# Nanobody mutations against a phage major tail protein

The target is a phage major tail protein.

Target sequence: MAEERSEITPATAIKVTPTSGTVEKGKTTTLTVSFEPESATDKTFRAVSADPSTGTIAVKDMVITVTGVKAGKVSIPVISGNGQFATVAEVTVTEAGAAG

Starting nanobody, numbered sequentially along the chain: AVQLQASGGGFVQPGGSLRLSCAASGFTIYDKAVGWFRQAPGKEREFVSAILVILDFTYYADSVKGRFTISRDNSKNTVYLQMNSLRAEDTATYYCAATDLRGIRIGNAEDYDYWGQGTQVTVSS

Here is the predicted structure of the unmutated complex.
């Protein structure tokens, strides 16, 4: 039903969930990108790891997978494709076995 | 305590240049959005430019594109606004502001949590 129209619905926000998290060195965790409103037409975005030597990312669809590389904190900034909205998640990479 | 200090304003002739500085203390600019806003007497505050330092991403109001350049020096924890080809309509008090990148609209003053005192720029012949 909703896919028959070619209307442009502008995004008003970009979000990443969760905004903070942890991952053990050598393991992965995920972040989910979303737009407001949910009906936004352009859901393109870019994400980068602020420090790939601490944590790397891979993006598929609306999911960012973060791989822990070295203990420390790494920010994962996310920008809407039109460049008007930005957000960030912080991931803390822990040593193997540090949190149990 | 977060503190922002804007400086470098002054009097300049049309076509001239000025460089504003926004020095930050109490936080690092690396993981923040830092923006410049301006307000002329009797007008609403307006967005000028912003930098998202971690991304090396810059954004400009249409009215200043090609004339103003925002930059930073991470070792001095400072953001700069190089203003070239100044016009009378650039006369305003310029404010720098900063915020965390928590779901912000880059050009919207309401999304910036921390504000510096203004510095006056006057462009007149």

Every structure here is predicted, and every outcome is computed from those models rather than measured.

## Round 1: R102K+R105L

In the binder's CDR3 loop, Arg102 grazes target Thr87 and Arg105 rests against target Phe85. The double mutant underperforms the start in silico. Lys102 makes only light contact, while Leu105 meets target Gln84 and Phe85. These contacts don't explain the drop.

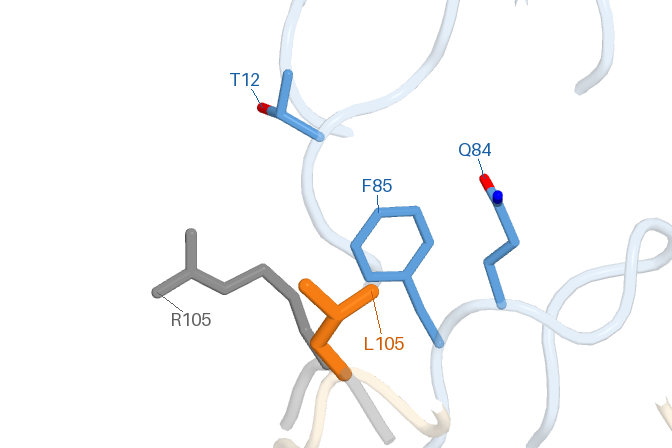
R105L, with the old side chain in gray, the new one in orange, and target Thr12, Gln84 and Phe85 in blue. Only one of the repeated predictions is pictured each time, with dashes for its possible hydrogen bonds; a bond that most other predictions lack is treated as absent in the text.

## Round 2: G103V

Binder Gly103 hydrogen-bonds through its backbone to target Thr87 and the backbone of Ala86. With valine here, the design underperforms in silico and has no reliable pose. A residue this close to a target strand probably has little room for a branched side chain.

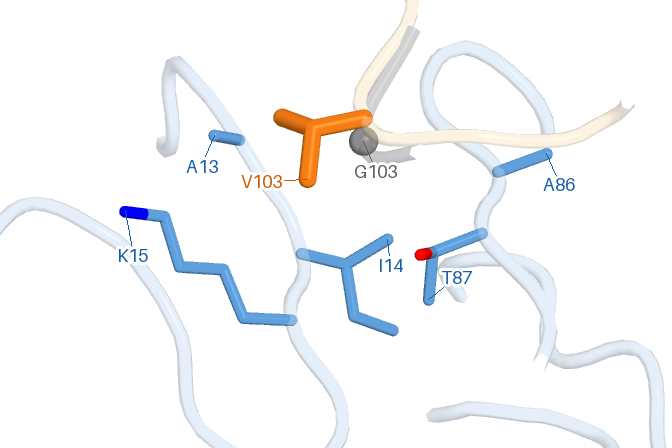
G103V beside target Ala86 and Thr87.

## Round 3: L101Q+R105Y

Binder Leu101 shares a backbone hydrogen bond with target Val88, and Arg105 lies against target Phe85. This pair underperforms by a wide margin in silico. The binder cannot be placed with confidence. Losing a hydrophobic leucine may matter, but either mutation could be responsible.

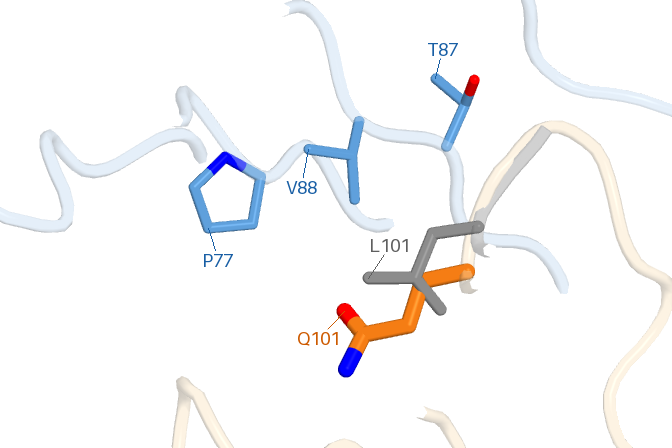
L101Q near target Pro77, Thr87 and Val88.

## Round 4: I106N

Binder Ile106 pairs its backbone with target Gln84 and sits against Gln84 and Ala86. In silico, asparagine underperforms, so the start remains the running best. The new pose is uncertain. Asparagine could make the same backbone bond, which suggests that isoleucine's nonpolar side chain matters.

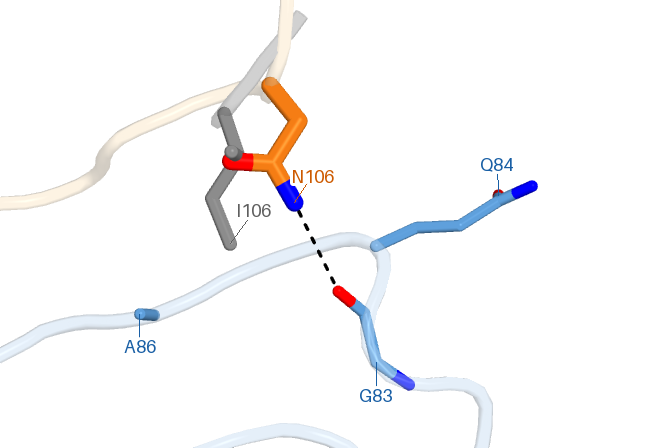
I106N with target Gly83, Gln84 and Ala86.

## Round 5: R102Q+R105S

The binder's arginines beside target Thr87 and Phe85 both become neutral. The result outperforms the start in silico and becomes the running best.

Gln102 brushes target residues 86 to 88, and Ser105 still meets Phe85. Binder Leu55 gains a backbone hydrogen bond to target Arg46, and binder Leu101 now pairs with the backbone of target Thr87. The loops may be seated better, though neither mutation can take sole credit.

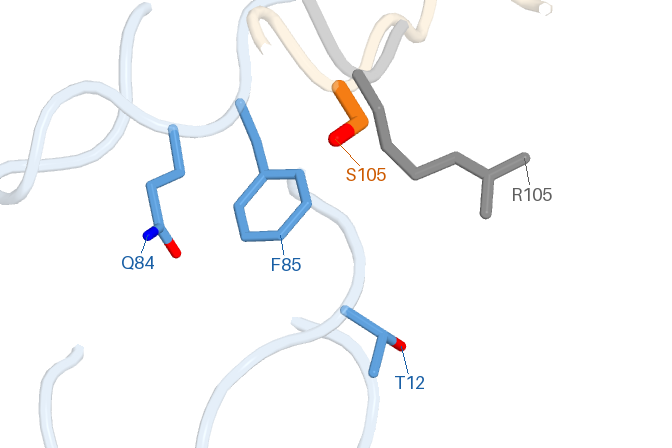
R105S with target Thr12, Gln84 and Phe85.

## Round 6: D56G+L101S

Asp56, in the binder's CDR2 loop, skims target Arg46, while Leu101 bonds to target Thr87. Changing both underperforms heavily in silico, and no dependable pose emerges. Serine offers less nonpolar surface than leucine, and glycine may loosen CDR2, so either could contribute.

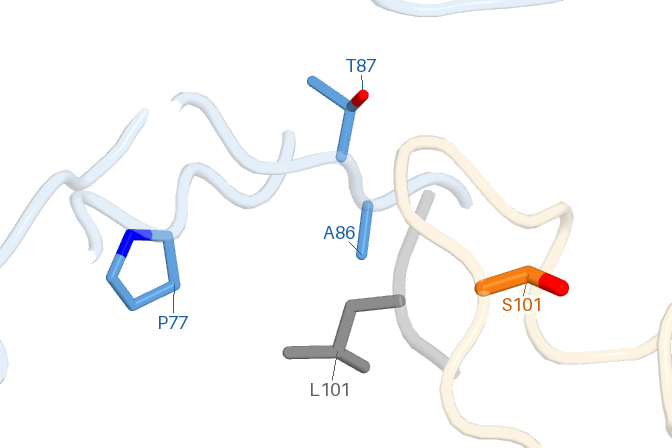
L101S laid onto the earlier design's pose, near target Pro77, Ala86 and Thr87.

## Round 7: L55W+L101Y

Binder Leu55 bonds to target Arg46 and covers Val48, Pro77 and Ile79, while binder Leu101 pairs with target Thr87. The aromatic replacements greatly underperform the running best in silico. Their placement is uncertain, but one or both rings may be too bulky.

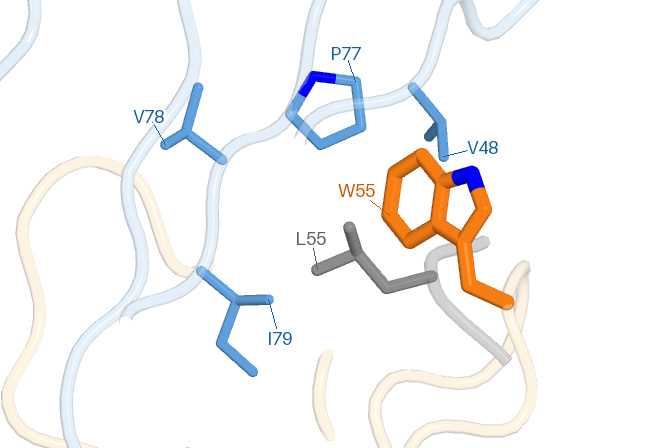
L55W laid onto the earlier design's pose, by target Val48, Pro77, Val78 and Ile79.

## Round 8: L52V+G107H

Binder Leu52 lightly touches target Ile79 and Ala86, and Gly107 has no steady partner. This variant underperforms in silico. Val52 settles against target Ile79, and His107 grazes Gln84. Binder Leu101 gains contact with target Pro77 and Ala86, but binder Leu55 loses Pro77, hinting at an unfavorable shift in packing.

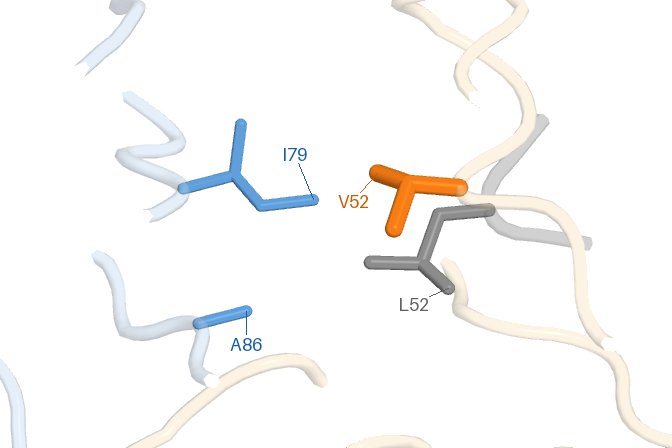
L52V beside target Ile79 and Ala86.

## Round 9: L55F

Binder Leu55 sits on the hydrophobic patch of target Val48, Pro77 and Ile79. Phenylalanine outperforms it in silico and is carried forward.

Phe55 keeps those contacts and the bond to target Arg46, and its packing extends to Arg46, Ala47 and Val78. Binder Leu101 also reaches target Ala86. The broad ring probably covers the patch more fully.

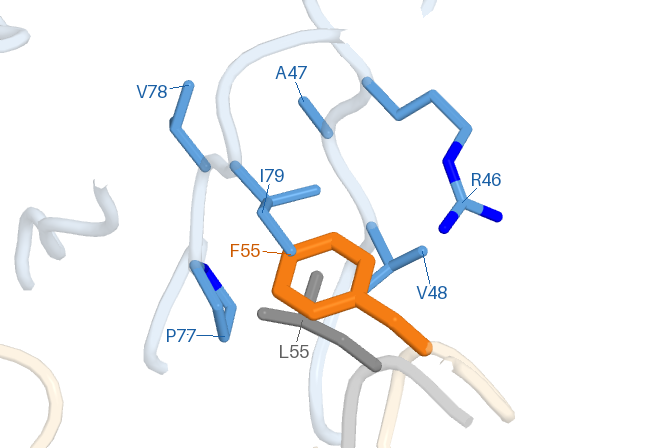
L55F among target Arg46, Ala47, Val48, Pro77, Val78 and Ile79.

## Round 10: I54V+F55L

Binder Ile54 contacts target Val48, Ala50 and Pro77, next to the patch under Phe55. Shrinking both underperforms in silico. Val54 loses target Val48, and Leu55 gives up the ring's extra reach and the Arg46 bond. Binder Leu52 and Leu101 also lose packing, so thinner coverage is a plausible cause.

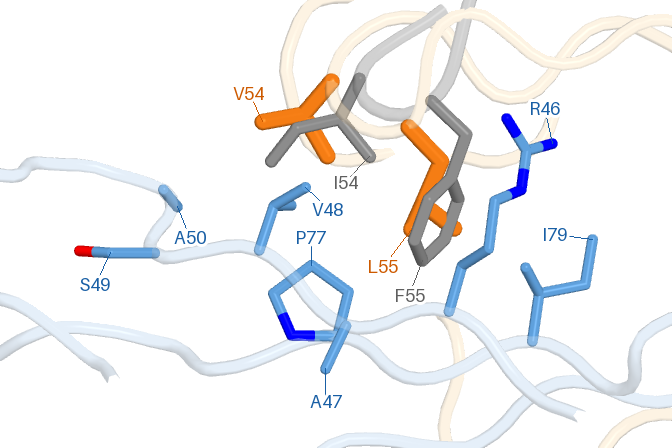
I54V+F55L with target Arg46, Val48, Ala50, Pro77 and Ile79.

## Round 11: L52I+F55L

In the running best, binder Leu52 leans on target Ile79, part of the patch that Phe55 spans. These mutations together underperform in silico. Ile52 only skims target Ile79 and Ala86, while Leu55 retreats to Val48, Pro77 and Ile79. Looser CDR2 packing may be the reason, with each mutation's share unknown.

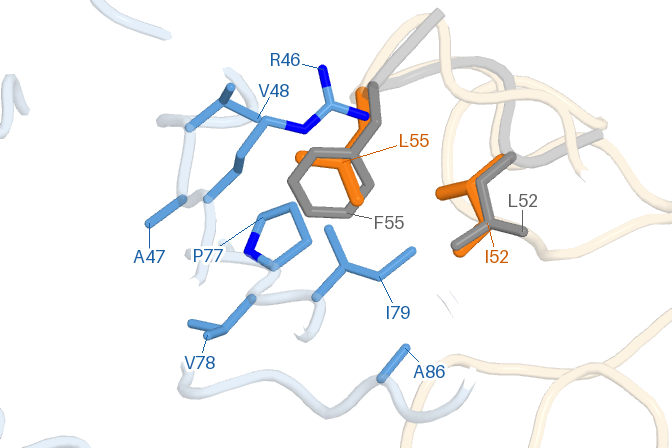
L52I+F55L with target Val48, Pro77, Ile79 and Ala86.

## Round 12: F55G

This mutation removes the binder's ring from the patch around target Val48 and Pro77. Glycine underperforms in silico, and Phe55 stays. Gly55 retains just a faint contact with Val48, probably leaving hydrophobic surface uncovered.

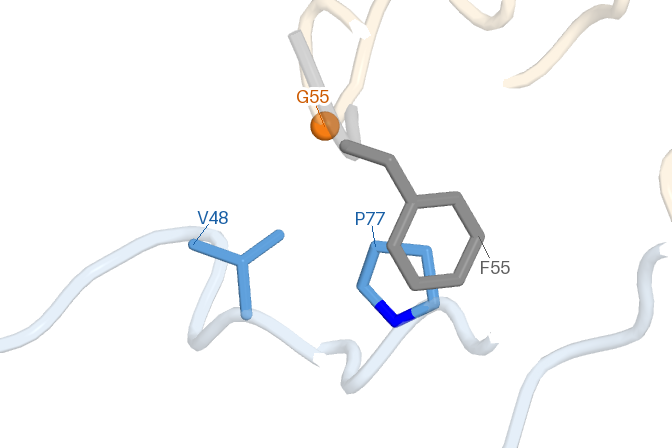
F55G near target Val48 and Pro77, with the old binder laid onto the new pose.

## Round 13: I54V+Y59K

Binder Ile54 touches target Val48, Ala50 and Pro77, while Tyr59 brushes a target loop at Asn82 and Gln84. The pair outperforms in silico, and both mutations join the running best.

Val54 keeps all three partners, and Lys59 grazes target Gly83 and Gln84. Binder Ile106 gains packing against target Phe85 and Ala86, although binder Leu52 eases off Ile79. A snugger CDR3 may explain the gain, but neither mutation is tested alone.

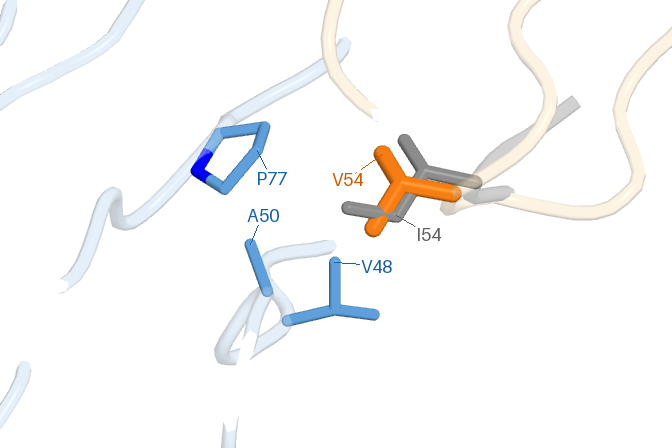
I54V against target Val48, Ala50 and Pro77.

## Round 14: V54L+G103P

Binder Val54 rests on target Val48, Ala50 and Pro77, and Gly103 hydrogen-bonds to target Ala86 and Thr87. In silico, this variant underperforms by a large margin.

Leu54 loses Val48, Pro103 makes neither bond, and binder Leu101 loses its bond to target Thr87. Proline lacks a backbone NH and restricts the chain's shape, so it likely disrupts strand pairing, though V54L may contribute.

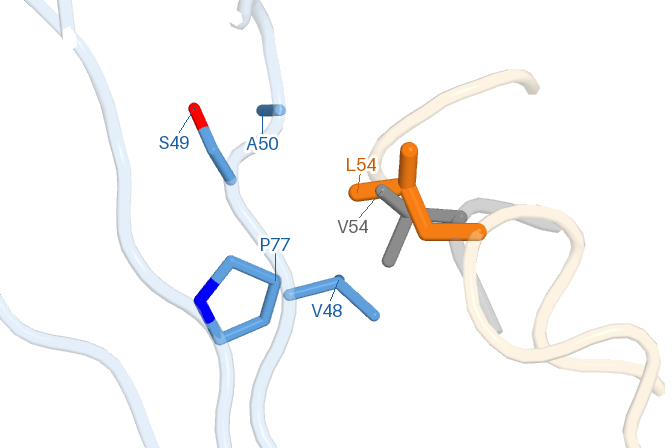
V54L with target Val48, Ser49, Ala50 and Pro77.

## Round 15: F55L

Binder Phe55 spans target residues 46 to 48 and 77 to 79. Leucine performs about equally in silico, and the running best keeps phenylalanine. Leu55 covers less of the patch but holds the Arg46 bond, which it lacks in rounds 10 and 11. The ring's advantage seems to depend on the surrounding sequence.

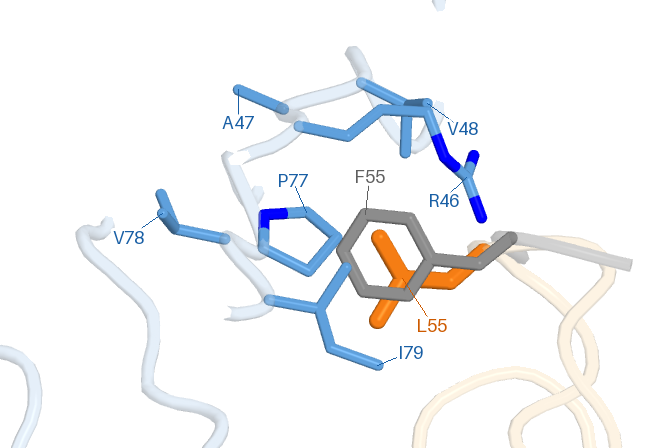
F55L among target Arg46, Ala47, Val48, Pro77, Val78 and Ile79.

## Round 16: S105R

Binder Ser105 lies against target Phe85. Restoring arginine outperforms in silico and gives a new running best. Arg105 has the same partner, so the contacts offer no clear explanation, though its long side chain may cover the aromatic ring better. This hints that R102Q drives the gain in round 5, but the backgrounds differ.

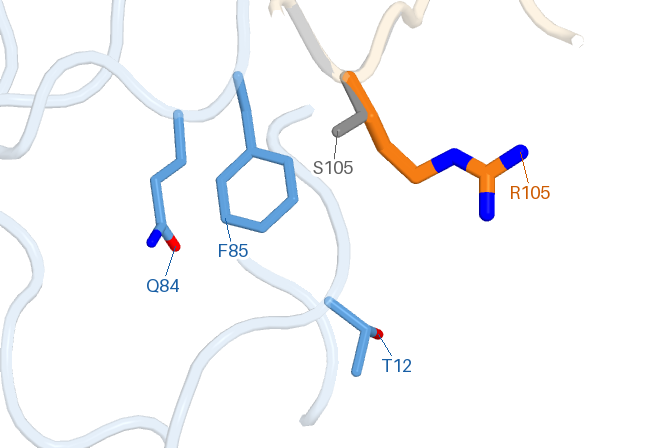
S105R with target Thr12, Gln84 and Phe85.

## Round 17: L52F

Binder Leu52 now only brushes target Ile79 and Ala86. Phenylalanine underperforms sharply in silico. Phe52 presses against both residues, but binder Val54 loses target Ala50, and binder Ile106 loses target Ile79 and Phe85. The ring appears to gain its contacts by displacing its neighbors.

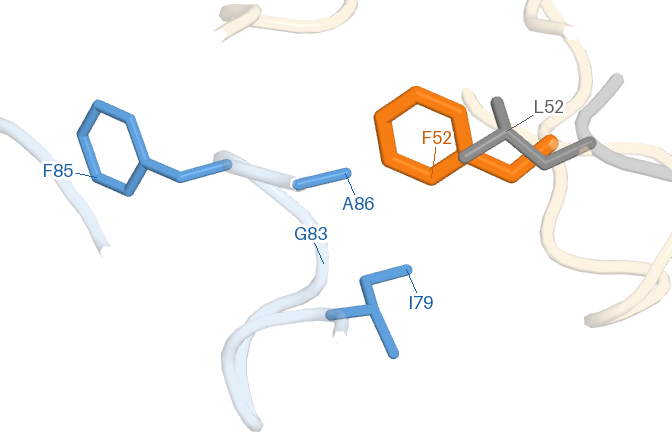
L52F with target Ile79, Gly83, Phe85 and Ala86.

## The final design: I54V+L55F+Y59K+R102Q

The overall best is the round 16 design, which far outperforms the start in silico and has a confidently predicted interface.

Final sequence: AVQLQASGGGFVQPGGSLRLSCAASGFTIYDKAVGWFRQAPGKEREFVSAILVVFDFTKYADSVKGRFTISRDNSKNTVYLQMNSLRAEDTATYYCAATDLQGIRIGNAEDYDYWGQGTQVTVSS

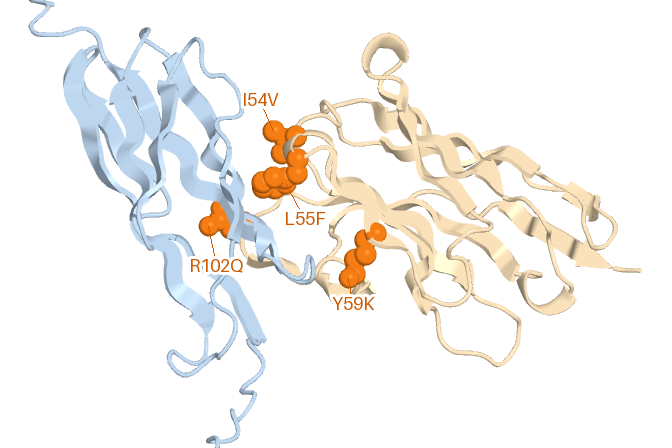
The final complex, with the target in pale blue, the binder in pale orange, and side chains that differ from the start as orange spheres.

## What this target wants from a binder

The predictions favor a CDR3 that pairs its backbone with target Gln84, Ala86 and Thr87 through binder positions 101, 103, 104 and 106. They prefer glycine at 103, hydrophobic isoleucine at 106 and arginine at 105, against target Phe85. Leu101 and Gln102 meet target Val88. Leucine looks worth keeping at 101, although its replacements all come with a second mutation.

In CDR2, the models favor nonpolar side chains over target Val48, Ala50, Pro77 and Ile79, supplied by binder Val54, Phe55 and Phe57. Leucine can match phenylalanine at 55 in at least one background. From CDR1, Tyr30 adds a hydrogen bond to the backbone of target Ala50.

The predictions argue against valine and probably proline at 103, polar asparagine at 106, glycine at 55 and a bulky ring at 52. Extra contact at one position seems to help only when neighboring packing and backbone bonds survive.